# Reading an Antibody Interface, One Mutation at a Time

The target is a carrier domain-containing protein from Nonomuraea, which may be one domain of a longer chain.

Target sequence: MRPDAEVERVVSRVLSELLDGMDVDPTVPFFRLGATSLTLVRAHVRLTELLDPRLTVVDLFNHPTIRQLALHITERRAEGPPPAPAGNGDATARRAQARRLARLKAEESTR

Starting antibody Fv, with each chain numbered sequentially from its first residue: VH: DVQLQESGPGLVKPSQSLSLTCTVTGYSTTSLTALNWIRQFPGNELEWMGYILFFGITSYNPSLKSRISITRDTSKNQFFLQLNPVTTEDTATYYCARIDLYKEAIAYWGQGTLVTVSA VL: DIKMTQSPSLMSASPGEKVTMTCSASSSVSYIYWYQQKPRSSPKPWIYLTSKLASGVPARFSGSGSGTSYSLTISSMEAEDAATYYCQQLSGNHFTFGAGTKLEIK

Every structure and every outcome described here is a model's prediction; nothing has been measured in an experiment.

## 1. Light-chain L90Y

Light-chain L90, in CDR-L3, packs against target L38 and R42. What happens if this leucine becomes a tyrosine, which is larger, aromatic and carries a hydroxyl?

Prediction: the variant ranks worse, and the baseline stays as it is. The model finds no dependable placement for Y90, so its contacts cannot be read. A likely reason is that the bulkier, more polar side chain suits the space beside L38 less well than leucine does.

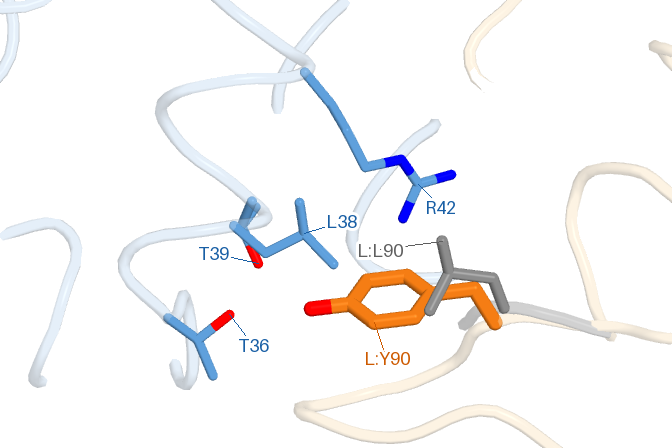
Light-chain L90Y laid onto the baseline's pose, with the old side chain in gray, the new one in orange and target T36, L38, T39 and R42 in blue. The close-ups each come from a single predicted structure, whose polar contacts are dashed; some don't hold up in repeat predictions, and the text doesn't count them.

## 2. Heavy-chain F54Y

Heavy-chain F54, in CDR-H2, makes only light contact with target V57. Does adding a hydroxyl to this ring help, hurt or do nothing?

Prediction: the variant ranks better and becomes the new baseline. Y54 now sits loosely near target V41, V57 and Q97. Tyrosine keeps the aromatic ring while tolerating a polar neighbor such as Q97, which may be why it suits this mixed surface.

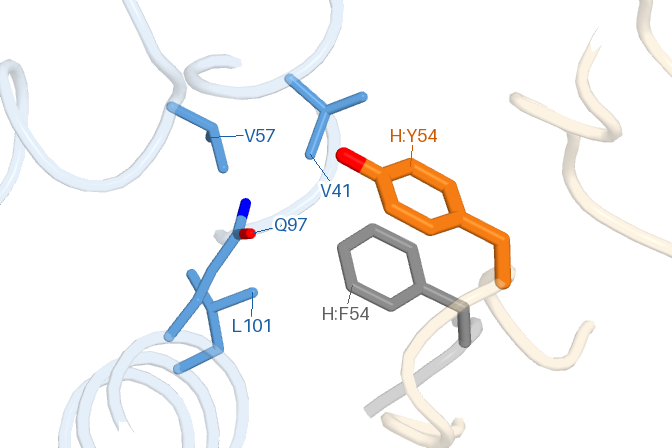
Heavy-chain F54Y beside target V41, V57, Q97 and L101.

## 3. Light-chain N93S

Light-chain N93, in CDR-L3, rests against target T36. Can a smaller polar residue, serine, take its place?

Prediction: binding is essentially unchanged, so the baseline is kept. S93 still packs against T36. Both side chains are small and polar, and the modelled contact probably asks for little more than that.

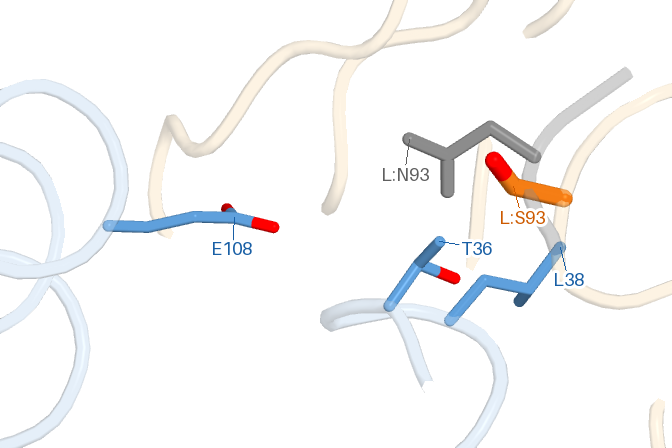
Light-chain N93S beside target T36, L38 and E108.

## 4. Heavy-chain Y54F/F55M/Y102I

Three mutations arrive together. Y54F removes the hydroxyl near target V41, V57 and Q97. F55M, also in CDR-H2, replaces a ring that packs on target V41 and L101. Y102I, in CDR-H3, replaces one that packs on target V45. Can the interface do with fewer aromatic groups?

Prediction: the variant ranks far worse, and the baseline stands. No reliable pose emerges for any of the three new residues. Y54F merely restores the starting residue, so the size of the drop suggests that F55M, Y102I or the combination does much of the harm, though the trial cannot separate them.

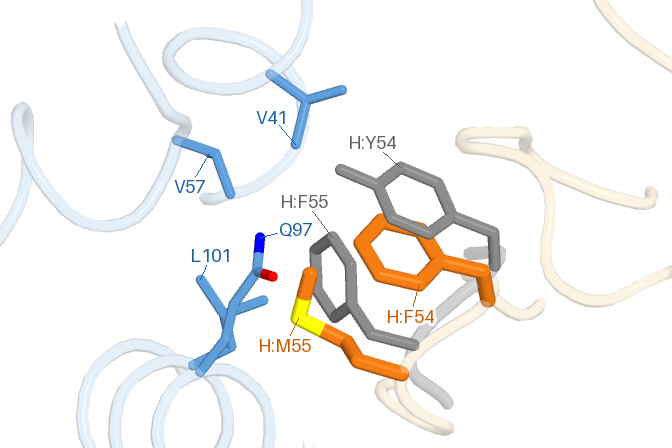
Heavy-chain F55M and Y54F laid onto the baseline's pose, with target V41, V57, Q97 and L101.

## 5. Heavy-chain I57A/E104R with light-chain G92Q

Heavy-chain I57, in CDR-H2, packs on target S37, L101 and K105. Heavy-chain E104, in CDR-H3, forms a salt bridge with target R46. Light-chain G92, in CDR-L3, lies lightly against target T36, L38 and T39. What follows from trimming the first, reversing the charge of the second and enlarging the third?

Prediction: this variant ranks far lower, leaving the baseline in place. Its contacts are too uncertain to interpret. E104R sets a positive charge near target arginines, where repulsion is a plausible problem, but the other two mutations may share the blame.

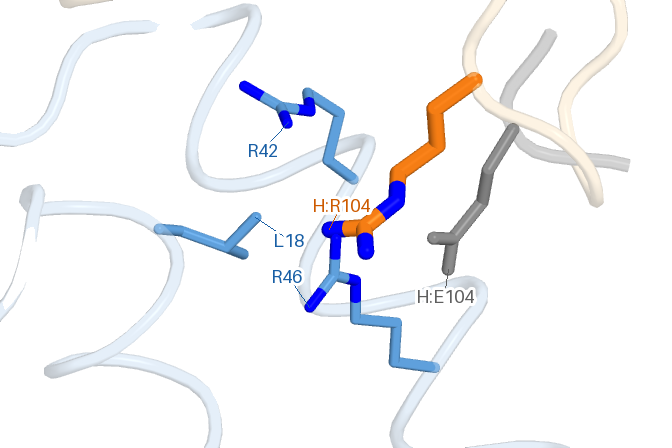
Heavy-chain E104R laid onto the baseline's pose, with target L18, R42 and R46.

## 6. Heavy-chain S31R with light-chain Y31F

Heavy-chain S31, in CDR-H1, has no steady contact with the target. Light-chain Y31, in CDR-L1, lies loosely near target E17 and R46. Does it matter if the first gains a positive charge and the second loses its hydroxyl?

Prediction: the variant ranks higher, and both mutations are carried forward. R31 still lacks a steady target contact, and F31 keeps the same loose neighbors. The modelled pose shifts, however, and heavy-chain Y54 now packs on target V41. That new contact may contribute, but neither mutation can be given the credit.

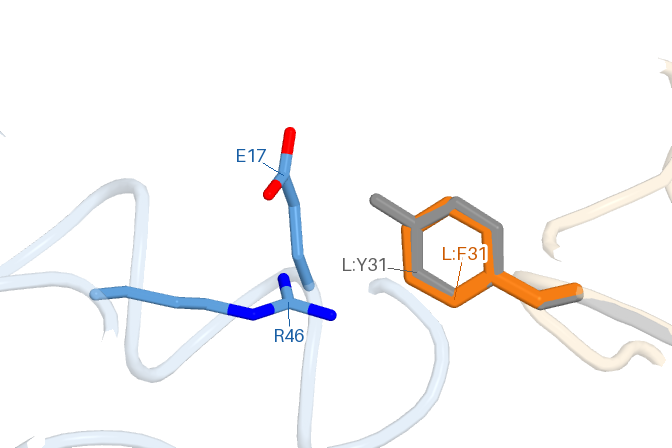
Light-chain Y31F, with the old binder laid onto the new pose, beside target E17 and R46.

## 7. Light-chain S30Y/F31Q/L49Y

In CDR-L1, the side chain of light-chain S30 hydrogen-bonds to the backbone of target E17, while its own backbone hydrogen-bonds to target D20. Neighboring F31 sits near target E17 and R46, and L49, in CDR-L2, lies close to R46. Could larger or more polar residues make more of this region?

Prediction: binding is greatly reduced, and the baseline is retained. The model is not confident about where any of the three replacements sits. Tyrosine is much bulkier than serine and may disturb the tight contacts at position 30, but F31Q and L49Y are changed too, so the cause stays open.

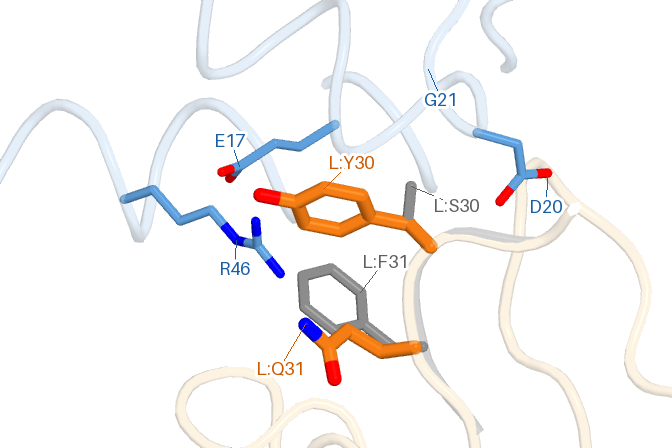
Light-chain S30Y and F31Q laid onto the baseline's pose, with target E17, D20, G21 and R46.

## 8. Heavy-chain Y51N/L53M with light-chain N93V

Heavy-chain Y51 and L53, both in CDR-H2, pack on target L38, and L53 also covers S37. Light-chain N93 packs on target T36. Will the site accept a small polar residue, a flexible hydrophobic one and a nonpolar one in their places?

Prediction: the variant ranks far worse and is set aside. Again, no trustworthy contacts can be read. Y51N gives up a large aromatic surface facing the hydrophobic L38, a plausible source of loss, though three simultaneous mutations leave no way to assign it.

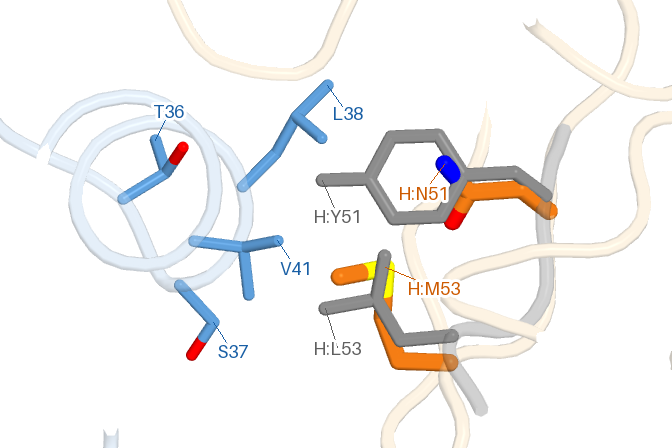
Heavy-chain L53M and Y51N laid onto the baseline's pose, with target T36, S37, L38 and V41.

## 9. Heavy-chain A105I

Heavy-chain A105, in CDR-H3, has no steady contact with the target. Can a larger hydrophobic residue matter at a position that does not touch it?

Prediction: the variant ranks better and is the new baseline. I105 makes no steady target contact either. The pose shifts, so that heavy-chain I57 gains packing on target L101 while heavy-chain L53 loses its packing on target L38. This exchange does not clearly explain the gain; an indirect effect on the loop is possible.

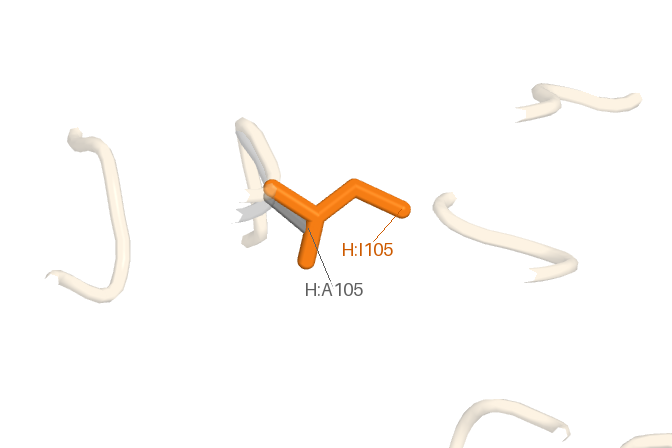
Heavy-chain A105I, with the old binder laid onto the new pose and no target residue close enough to be drawn.

## 10. Light-chain G92Y

Light-chain G92, in CDR-L3, hydrogen-bonds through its backbone to target T36. What if this residue, which has no side chain beyond hydrogen, becomes a tyrosine?

Prediction: the variant ranks far worse, and the baseline does not move. The placement of Y92 is not dependable. Since this is the only mutation, the loss belongs to it, and the likely reason is size: a large ring must fit where glycine lets the loop sit close to the target.

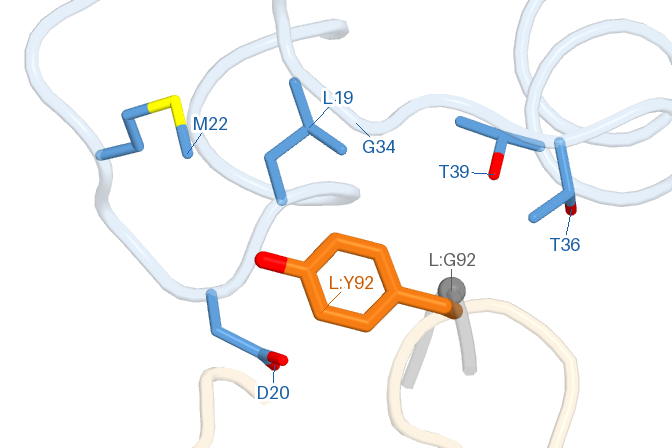
Light-chain G92Y beside target L19, D20, M22, G34, T36 and T39.

## 11. Heavy-chain F55I/I99L with light-chain N93S

Heavy-chain F55 packs on target V41 and L101. Heavy-chain I99, in CDR-H3, has no steady target contact, and neither does light-chain N93 in the current pose. Can a smaller residue at 55 be tolerated alongside two conservative changes?

Prediction: the variant ranks higher, and all three mutations join the baseline. I55 touches target V41 and V57 only loosely, so contact is lost there. Elsewhere, L99 comes near target L38, S93 packs on T36, and heavy-chain L53 regains its packing on L38. Those gains may outweigh the loss, but the separate contributions are unknown.

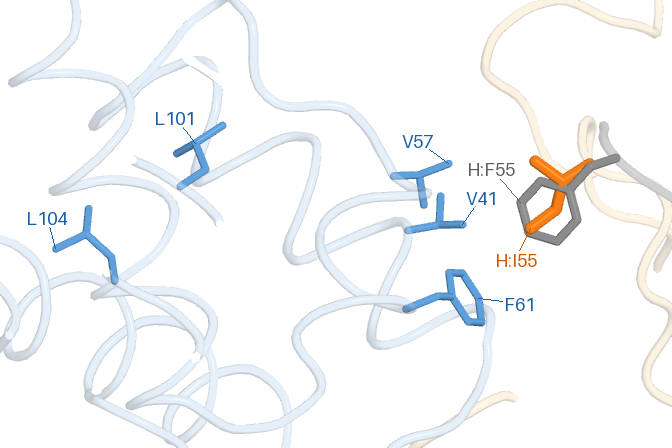
Heavy-chain F55I beside target V41, V57, F61, L101 and L104.

## 12. Heavy-chain Y54V/I55F/E104Y

Heavy-chain Y54 packs on target V41, and I55 lies loosely by V41 and V57. Heavy-chain E104 packs on target R42 and forms salt bridges with R42 and R46. What if Y54 loses its ring, 55 regains one and E104 gives up its charge?

Prediction: predicted binding is greatly reduced, and the baseline remains. The model offers no clear pose for the new residues. Losing the negative charge opposite two arginines is a reasonable suspect, but the other mutations cannot be cleared.

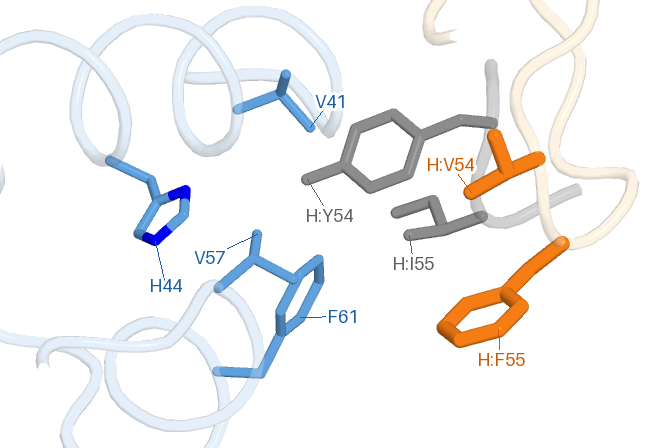
Heavy-chain I55F and Y54V laid onto the baseline's pose, with target V41, H44, V57 and F61.

## 13. Light-chain L90Q

Light-chain L90 still packs on target L38 and R42. Glutamine is close to leucine in size but polar. Could it trade hydrophobic packing for a hydrogen bond?

Prediction: the trade is made, yet the variant ranks far worse, so the baseline holds. Q90 hydrogen-bonds to target R42 and packs on it, but the packing on L38 disappears, as does the salt bridge between heavy-chain E104 and R42. A new polar contact seems not to repay those losses.

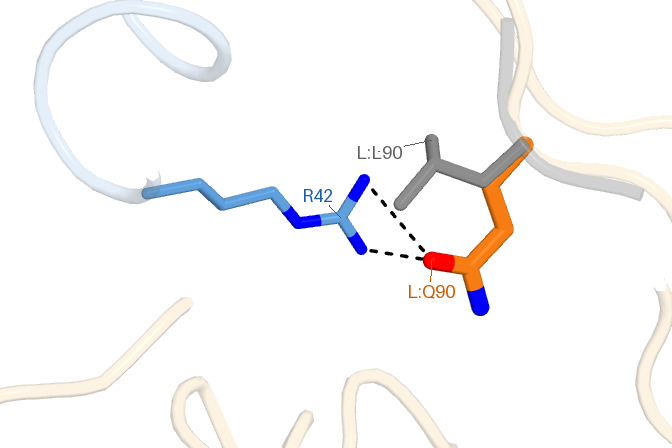
Light-chain L90Q, with the old binder laid onto the new pose, beside target R42.

## 14. Heavy-chain T33G/I106L with light-chain V29I

Heavy-chain T33, in CDR-H1, and I106, in CDR-H3, have no steady target contact. Light-chain V29, in CDR-L1, only grazes target D20. Do two changes away from the target and one slightly larger side chain at its edge add up to anything?

Prediction: the variant ranks better and becomes the baseline. G33 and L106 still make no steady target contact, while I29 now packs on D20. Against that, heavy-chain Y102 loses its packing on target E49 and light-chain F31 loses its packing on R46. The extra bulk of I29 may help, but the contacts do not settle which mutation matters.

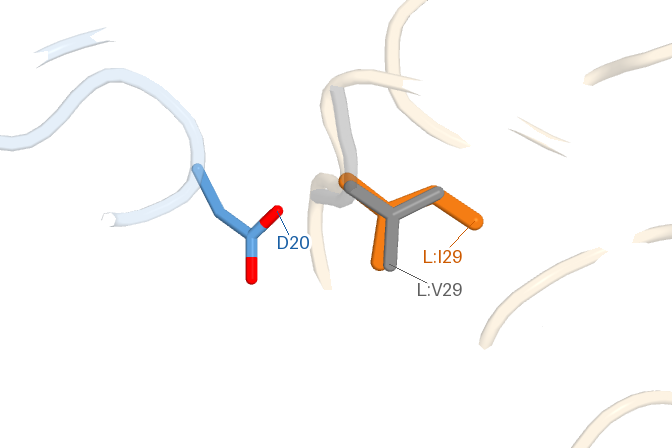
Light-chain V29I, with the old binder laid onto the new pose, beside target D20.

## 15. Heavy-chain L53I

Heavy-chain L53 packs on target S37 and L38. Isoleucine is just as hydrophobic in character but branches closer to the backbone. Is the shape of the side chain important?

Prediction: the variant ranks lower, and the baseline is unchanged. I53 keeps S37 but loses L38, and heavy-chain I57 no longer packs on target K105. The different branching probably reaches L38 less well.

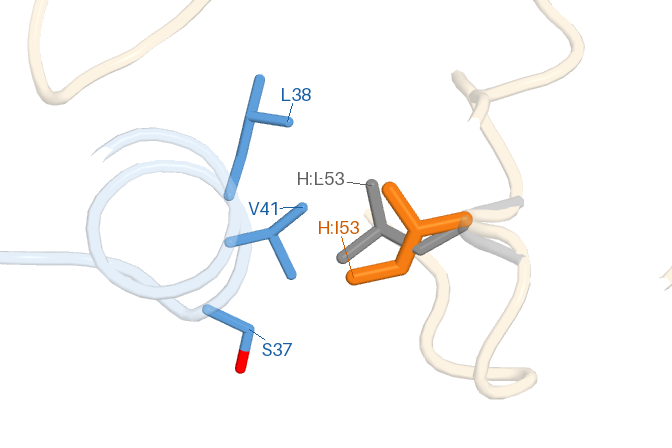
Heavy-chain L53I, with the old binder laid onto the new pose, beside target S37, L38 and V41.

## 16. Light-chain H94T

Light-chain H94, in CDR-L3, has no steady contact with the target, although its loop does. Does replacing its ring with a small polar side chain register at all?

Prediction: the variant ranks about level with the baseline, which is kept. T94 makes no steady target contact either, which fits the lack of change.

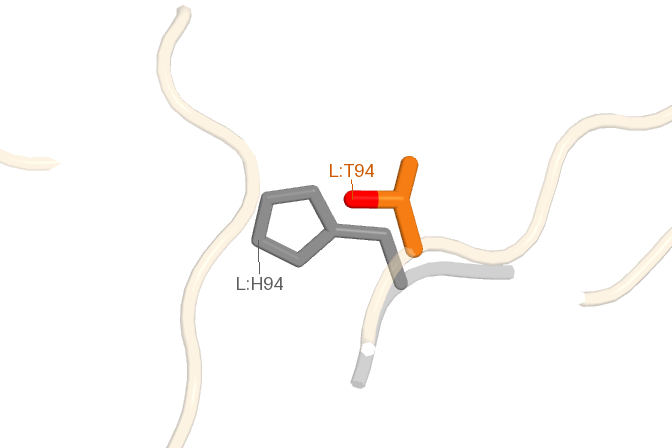
Light-chain H94T, with no target residue close enough to be drawn.

## 17. Heavy-chain L53M/Y102I with light-chain S28G

Heavy-chain L53 packs on target S37 and L38, heavy-chain Y102 packs on target V45, and light-chain S28, in CDR-L1, lies loosely by target D20. Can methionine reach further at 53 while the other two positions shrink?

Prediction: the variant ranks worse, so the baseline stands. M53 does reach further, packing on target S37, L38 and V41, and light-chain S93 gains packing on L38. But I102 only grazes V45 and E49, heavy-chain Y54 loses V41, and G28 stays loosely placed by D20. Weaker packing after the loss of the Y102 ring may outweigh the gains, though the mutations are not tested apart.

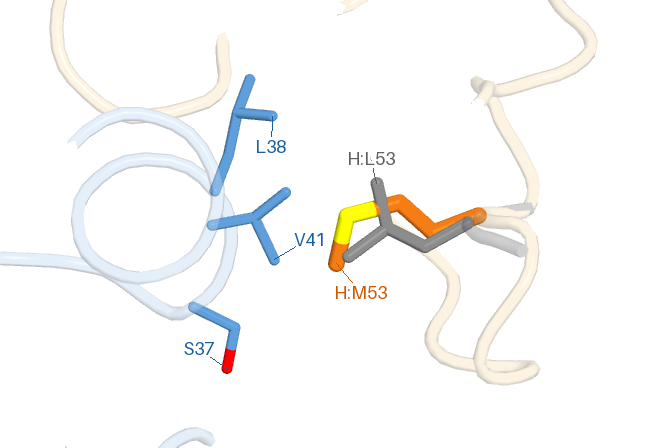
Heavy-chain L53M beside target S37, L38 and V41.

## The final design

The best design is the variant from trial 14, predicted to rank far better than the start. It carries heavy-chain S31R/T33G/F54Y/F55I/I99L/A105I/I106L and light-chain V29I/Y31F/N93S.

Final antibody Fv: VH: DVQLQESGPGLVKPSQSLSLTCTVTGYSTTRLGALNWIRQFPGNELEWMGYILYIGITSYNPSLKSRISITRDTSKNQFFLQLNPVTTEDTATYYCARLDLYKEILAYWGQGTLVTVSA VL: DIKMTQSPSLMSASPGEKVTMTCSASSSISFIYWYQQKPRSSPKPWIYLTSKLASGVPARFSGSGSGTSYSLTISSMEAEDAATYYCQQLSGSHFTFGAGTKLEIK

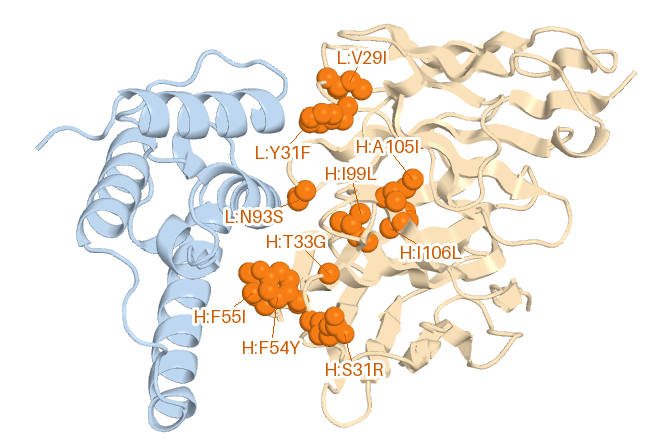
The whole final complex, with the target in pale blue, the binder in pale orange and the side chains that differ from the start as orange spheres.

## What this target wants from a binder

The predictions favor a hydrophobic core around target L38 and V41, bordered by charged and polar contacts. Light-chain position 90 gives the clearest lesson: keep leucine, since tyrosine and glutamine each rank worse when tried alone. Heavy-chain position 53 also favors leucine. Isoleucine alone is worse, and methionine appears only in losing combinations.

Aromatic residues seem to suit heavy-chain positions 51, 54 and 102. At 54, tyrosine ranks above phenylalanine in a direct test; at 51 and 102, the support comes only from combined mutations. Position 55 is more forgiving, because isoleucine sits in an improved variant. A sizeable hydrophobic residue at 57 is a sensible choice, but its trimming was never tested alone.

Target R42 and R46 call for a negative charge, which heavy-chain E104 supplies. Both variants that remove it rank far worse, though each carries other mutations. On the light chain, glycine at 92 is strongly favored over tyrosine, and serine at 30 is best left alone, with less certainty. A small polar residue is enough at 93, where asparagine and serine rank alike in the direct test.

Finally, residues that do not touch the target still deserve attention: heavy-chain A105I improves the predicted ranking without a steady contact of its own. What to avoid, on these predictions, is bulk at light-chain 92, polarity at light-chain 90 and positive charge facing the target's arginines.